User: The target is a bacterial VapC family toxin from a type II toxin-antitoxin system: MSSRLLLDTHVALWWFSANPRLNAESLEEIAQSECWLSAASVWEVAIKFKLGKLPITPTAFLVAANVGGFRLLNITPSHTIATADLPVFHSDPFDRLLLAQAKLEKLTLITADNTLLAYGKNVRCL

The starting binder is a nanobody: QVQLVETGGGLVQAGGSLRLSCVASGGTYIILSMGWFRQAPGKERDFVAGILIIGDYTYYQDSVKGRFTISRDNAKNTVYLQMNSLKPEDTAVYYCKAQAPSRSRPRDVDLVWGRGTLVTVSS

Predicted structure:
Amino acid sequence: MSSRLLLDTHVALWWFSANPRLNAESLEEIAQSECWLSAASVWEVAIKFKLGKLPITPTAFLVAANVGGFRLLNITPSHTIATADLPVFHSDPFDRLLLAQAKLEKLTLITADNTLLAYGKNVRCL
Amino acid sequence: QVQLVETGGGLVQAGGSLRLSCVASGGTYIILSMGWFRQAPGKERDFVAGILIIGDYTYYQDSVKGRFTISRDNAKNTVYLQMNSLKPEDTAVYYCKAQAPSRSRPRDVDLVWGRGTLVTVSS
Repeated sequence: MSSRLLLDTHVALWWFSANPRLNAESLEEIAQSECWLSAASVWEVAIKFKLGKLPITPTAFLVAANVGGFRLLNITPSHTIATADLPVFHSDPFDRLLLAQAKLEKLTLITADNTLLAYGKNVRCL
Repeated sequence: QVQLVETGGGLVQAGGSLRLSCVASGGTYIILSMGWFRQAPGKERDFVAGILIIGDYTYYQDSVKGRFTISRDNAKNTVYLQMNSLKPEDTAVYYCKAQAPSRSRPRDVDLVWGRGTLVTVSS
């Protein structure tokens, strides 16, 4: 049995960089699962890089995802439309898009932000 | 076959500086990230600093931010740790670690550790 996971942007960065916040249990789960990274995360990296808030380029983020064997999830109009149906517990547009994508694509969103747990059983906090 | 060799440790007075080097050799591994850990006597290995090899993303334990700088030279497969304003509590064996994606299982990692280099900071 394999789970189908969508990693948020920060969890992906932790994986790429061997950040110890990503513990051994989580690493094993990621290795056993079908894992995805969204184009929304690449976009978030692009914005934060340009603003000087994140030192990794979006190109390097994407290369790391490919080298790591992660699948890439495109953004579709259905994904963006679905963000309008999300309760207003959280306002970050990148998180809202990831939540919508996870729901529509039947993926479990893996996040470091426990406030996202309010969106349902398809969200897991590390 | 892939090996990590640390150099640059030694004895230094508090307030001094050292630069550690870690050279990766002996393989065709795609190394994704490298980092430094340290182990003081009687303690577990603690994370110090890390760097994504295929980008310029660096990250640090809070206690070393502003004093230590990690950098890389990809042509030499080498990562450096510049340690400034050293304190006695920085005394430890410093280990280099490399992470590569597993060739046998996707989204798994192969971890390689060096032998360590001793840093002693006297008061």

Which site are we looking at?

Expert: A largely hydrophobic stretch of helices and loops, spanning roughly target residues 13 to 35 and 54 to 70. The starting nanobody has no reliable pose on the target. Every structure and outcome here comes from a model's prediction, and none is a laboratory measurement. Numbering runs sequentially along each chain, without an antibody scheme, and substitutions are always in the binder.

User: What does R107W, in CDR3, do?

Expert: It is predicted to impair binding. Tryptophan replaces a flexible positive charge with a bulky ring, but neither design docks convincingly, so the comparison is uncertain and no contact explains it. The start remains the running best.

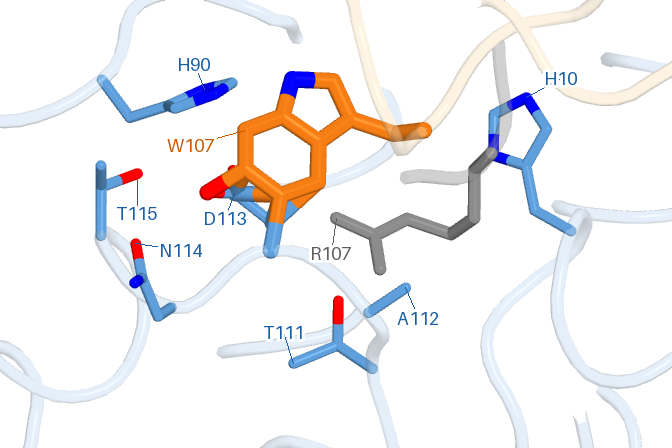
R107W near target H10, H90 and D113, with the old binder laid onto the new pose; the old side chain is gray, the new one orange and target residues blue. The close-ups each come from a single predicted structure, whose polar contacts are dashed; the discussion ignores those that don't recur across predictions.

User: And L32M+Q99F, in CDR1 and CDR3?

Expert: This variant is far more likely to bind, by the model, and becomes the running best. A well-defined pose appears, with binder M32 against target F16 and V67, and binder F99 against target W15, A18 and L27. A flexible methionine and an aromatic ring in place of polar glutamine plausibly suit this oily surface, though their shares of the gain can't be separated.

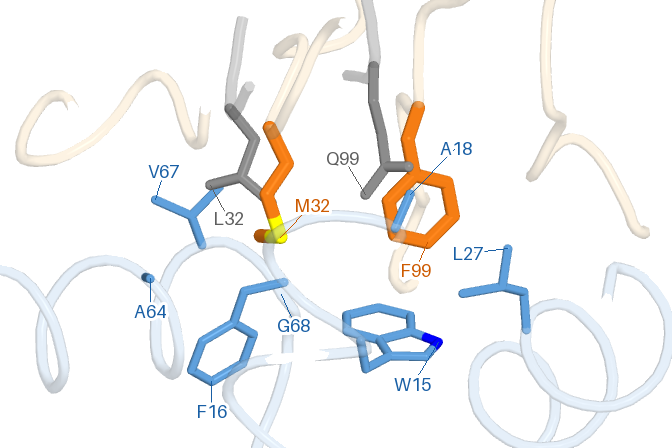
L32M+Q99F beside target W15, F16, A18, L27 and V67.

User: With those carried forward, what about I54L+Y57H+F99L?

Expert: They are predicted to destabilize the complex severely, and the pose becomes unreliable. In the running best, I54 of CDR2 rests on target helix residues A60, V63, A64 and V67, while binder Y57 covers target L13, P55 and I56. Moving one side chain's branch and shrinking two others, including F99, may spoil the fit in several places at once.

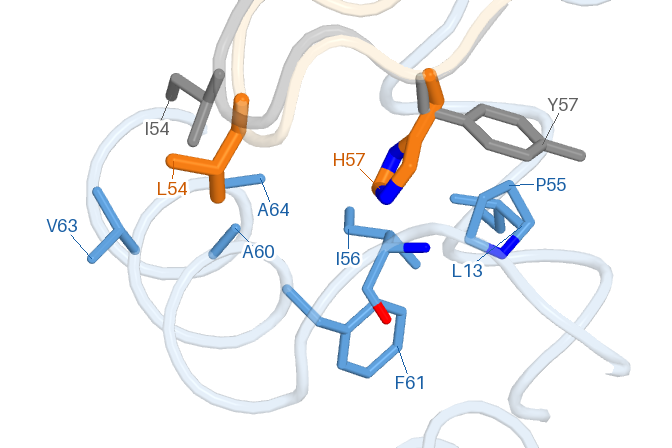
I54L and Y57H laid onto the earlier pose, near target L13, P55, I56, A60 and V63.

User: How does S33D+S102D fare?

Expert: It is expected to reduce affinity sharply, leaving no dependable pose. Binder S33, in CDR1, had hydrogen-bonded to the backbone of target F16 and S17, whereas S102, in CDR3, had no lasting contact. A negative charge pressed against that backbone is the likelier problem, but it isn't tested alone.

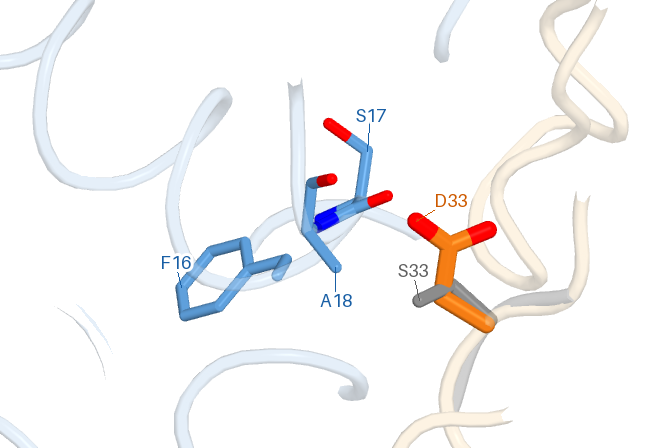
S33D laid onto the earlier pose, beside target F16, S17 and A18.

User: What happens with L52I+G55W+R107S?

Expert: Binding is predicted to be greatly impaired, and the model can no longer place the nanobody. In CDR2, L52 had leaned on target F16 and S17, and G55 had grazed target A60. Binder R107 had only brushed target Q32. Tryptophan may lack room where glycine sat, although the other two substitutions could contribute.

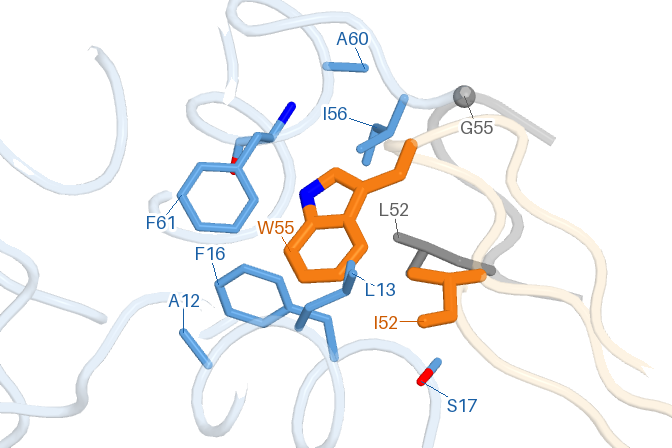
L52I and G55W laid onto the earlier pose, near target F16, S17 and A60.

User: And Y57K+Y59D, both in CDR2?

Expert: The model makes this variant much less likely to bind, with no settled pose. Besides removing Y57 from its hydrophobic patch, it replaces binder Y59, which lay against target S17 and N19 and hydrogen-bonded to the S17 backbone. Charged side chains probably substitute poorly for these broad rings.

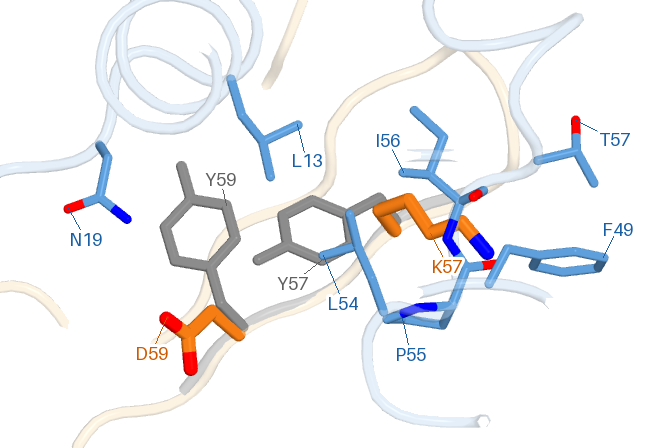
Y57K+Y59D laid onto the earlier pose, near target L13, N19, P55 and I56.

User: What about S33G+V109L?

Expert: The pair is predicted to destabilize the complex heavily, and the pose is again uncertain. Binder V109, in CDR3, had no persistent contact to lose. Glycine removes the hydroxyl of binder S33 and loosens the backbone, which may cost the hydrogen bonds to target F16 and S17.

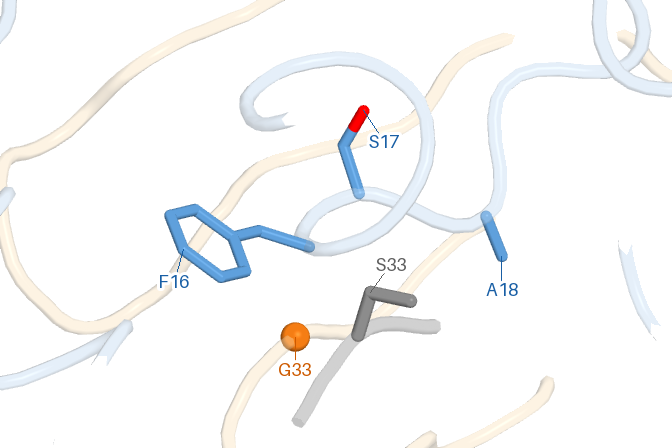
S33G beside target F16, S17 and A18.

User: What does G55Y do by itself?

Expert: It is expected to reduce affinity greatly, enough to lose a credible pose. Binder G55 only skimmed target A60, so little direct contact is at stake. More likely, a large ring crowds the target helix or the loop needs glycine's backbone freedom. Either would also fit the variant containing G55W.

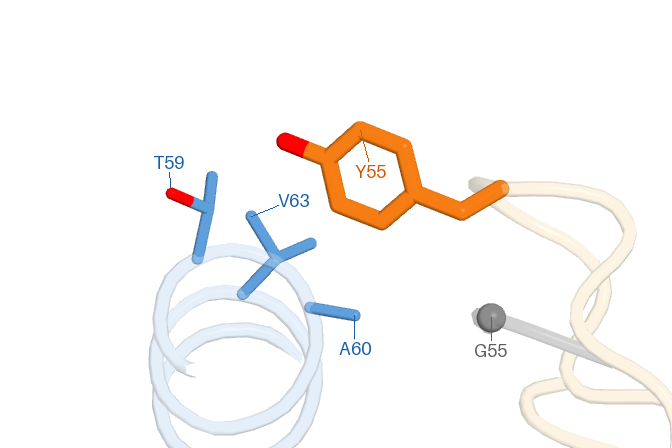
G55Y near target T59, A60 and V63.

User: And P101V, in CDR3?

Expert: It is predicted to improve binding, and joins the running best. Binder P101 touched target W15; the valine meets target V67 instead, while binder V109 takes up contact with W15. Binder S33 and K97 lose hydrogen bonds to the backbone of target F16 and A18 respectively, and binder R103 leaves target G69. Releasing proline's constraint may let CDR3 settle into hydrophobic packing that outweighs those losses.

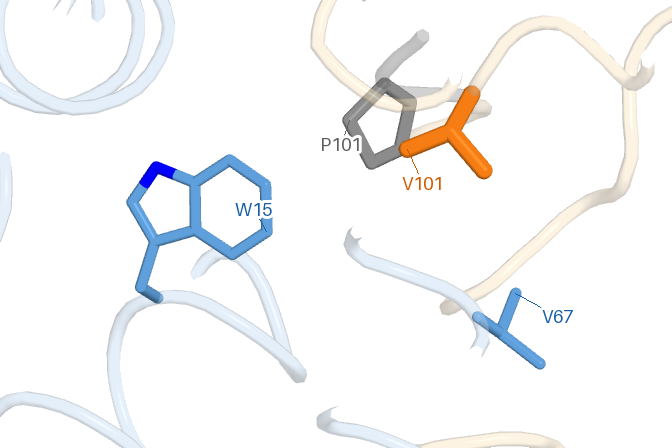
P101V beside target W15 and V67.

User: On that background, how is L52F+F99M?

Expert: Far less likely to bind, by the model. Binder F52 keeps target F16 and S17 and adds I56 and A64, and binder M32 picks up target V67. However, M99 holds only target W15 and A18, giving up the F16 and L27 that F99 reached. Binder I54 also loses target A60, and binder Y57 loses target L13 and L54. The larger residue at 52 may push its CDR2 neighbours away, so its extra contacts need not mean a better fit.

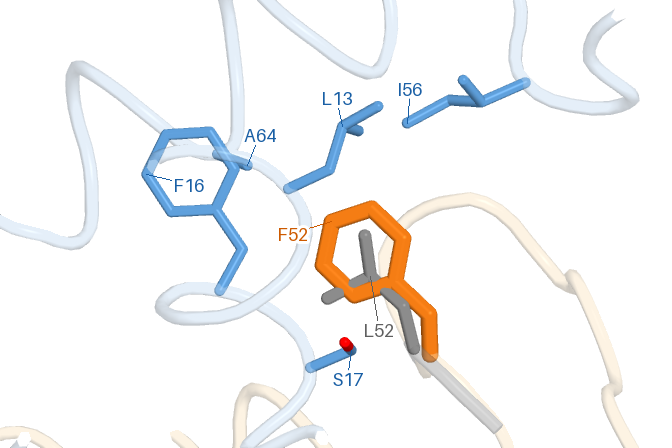
L52F among target L13, F16, S17, I56 and A64.

User: What about F99L alone?

Expert: The complex is predicted to be destabilized. Where binder F99 spanned target W15, F16, A18 and L27, leucine touches only A18. Target V67 gains binder M32 but loses binder V101. Leucine is hydrophobic too, so the shortfall seems to be one of reach and shape.

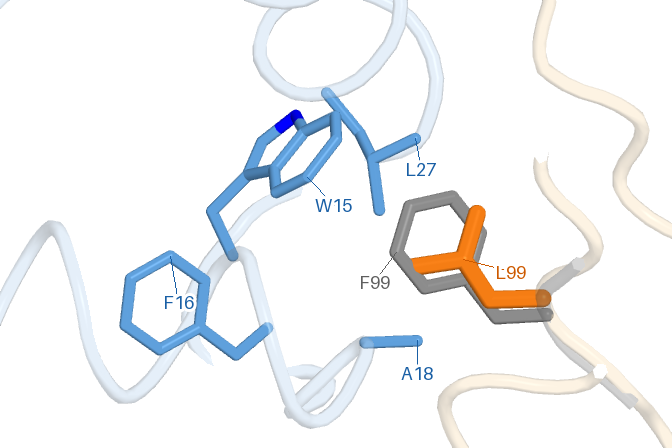
F99L beside target W15, F16, A18 and L27.

User: And L52R?

Expert: This substitution is expected to reduce affinity drastically, and no trustworthy pose remains. Binder L52 sat against target F16 and S17, where a long, charged arginine would probably be buried without a partner. A compact hydrophobic side chain appears to fit better.

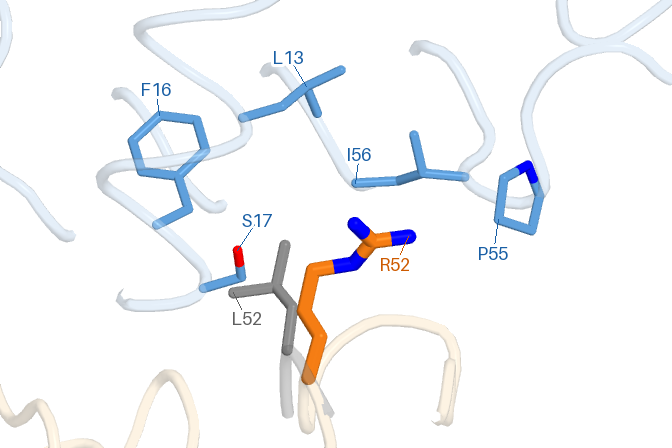
L52R near target L13, F16, S17 and I56.

User: What comes of I53L+D108E+L111R?

Expert: Together they are expected to enhance affinity, and all three enter the running best. Binder positions 53, in CDR2, and 108, in CDR3, make no sustained target contact before or after. At 111, also in CDR3, arginine keeps leucine's contact with target L27 and adds a salt bridge to target E28. Binder M32 also gains target V67. Arginine's hydrocarbon stem and charged tip suit an oily residue next to an acidic one, making it a plausible but unproven source of the gain.

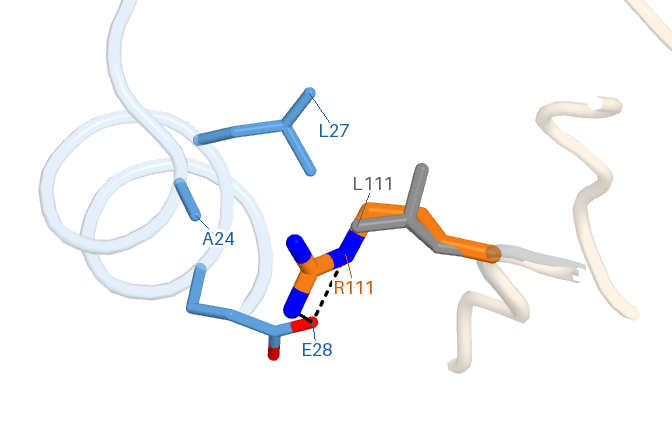
L111R beside target A24, L27 and E28.

User: How about S33K+I54F?

Expert: It is predicted to impair binding badly, with no clear pose left. Binder S33 had hydrogen-bonded to the target S17 backbone, and binder I54 had fitted against target A60, V63, A64 and V67. Both replacements are larger, so crowding at either spot could be responsible.

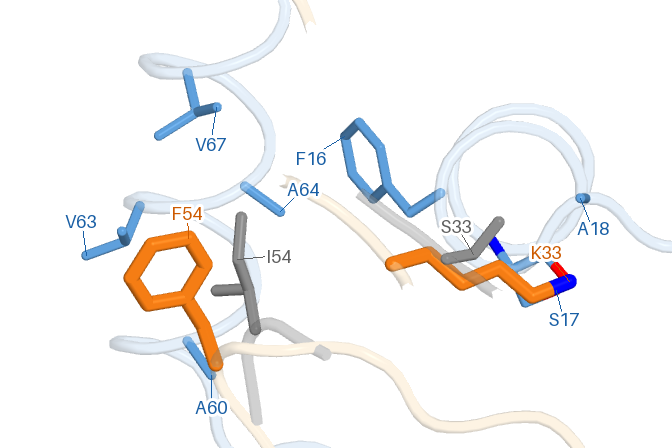
S33K+I54F near target F16, S17, A60, V63 and V67.

User: And V101P+R111L, restoring two starting residues?

Expert: The variant is much less likely to bind, by the model. Binder P101 keeps target W15 but loses V67, and binder L111 keeps target L27 but loses the E28 salt bridge. Binder K97 regains its hydrogen bond to target A18, yet binder M32, Y57 and F99 lose target V67, L54 and L27 respectively. This supports V101 and R111 as a pair, without dividing the credit.

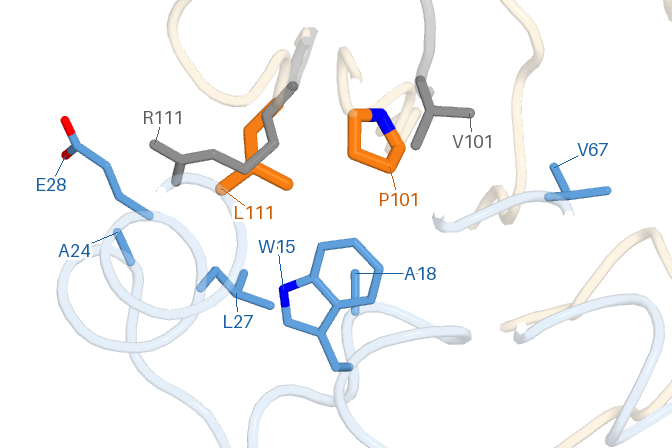
V101P+R111L near target W15, L27, E28 and V67.

User: What does F99K+R107M+V109L do?

Expert: It is predicted to leave binding about the same, so the running best stands. Binder K99 loses target F16 and L27 but keeps W15 and A18, adding a hydrogen bond to the W15 backbone. Binder R107, by now lying against target W15, A31, C35 and G69, had hydrogen-bonded to the backbone of target I30, A31, S33 and G68. Methionine loses those bonds and touches W15, A31 and G68. At binder 109, leucine keeps target A31 and trades W15 for L27 and E28. Gains and losses may offset each other, suggesting that CDR3 can cover this surface in more than one way.

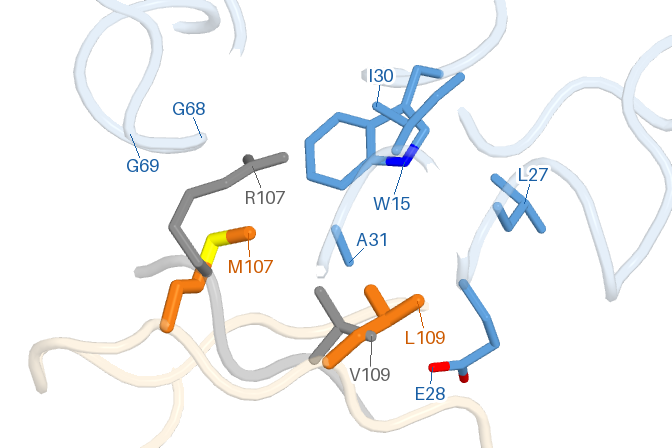
R107M and V109L near target W15, L27, E28, A31 and G68.

User: Which design is best overall?

Expert: The one carrying L32M+I53L+Q99F+P101V+D108E+L111R. It has a confidently modelled interface and is far more likely to bind than the start, by the model: QVQLVETGGGLVQAGGSLRLSCVASGGTYIIMSMGWFRQAPGKERDFVAGILLIGDYTYYQDSVKGRFTISRDNAKNTVYLQMNSLKPEDTAVYYCKAFAVSRSRPREVDRVWGRGTLVTVSS

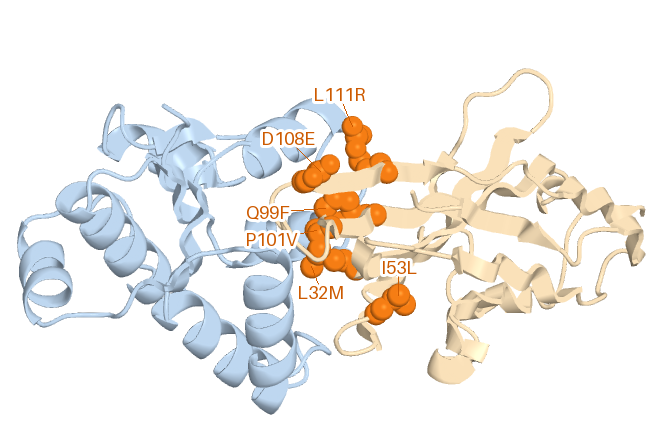
The whole final complex, with the target pale blue, the binder pale orange and side chains that differ from the start as orange spheres.

User: What does this target want from a binder?

Expert: The predictions favor close hydrophobic coverage of target W15, F16, L27 and V67, supplied by binder M32, F99 and V101, with I30 and V109 alongside. Phenylalanine is preferred to leucine at 99, though lysine is tolerated with accompanying changes. In CDR2, they favor compact L52 and I54, glycine at 55, and tyrosines at 57 and 59 to cover target L13, P55, I56, S17 and N19. Binder framework residue F47 adds a contact with target P20.

The favored polar contacts are a small serine at binder 33 bonding to the target S17 backbone, and an arginine at 111 pairing with target E28. Binder R107 bonds extensively to the target backbone but appears replaceable in combination.

The predictions argue most directly against a large ring at binder 55, arginine at 52, leucine at 99 and proline at 101. Replacing binder S33, I54 or the two tyrosines also looks risky, although that evidence comes only from combined substitutions.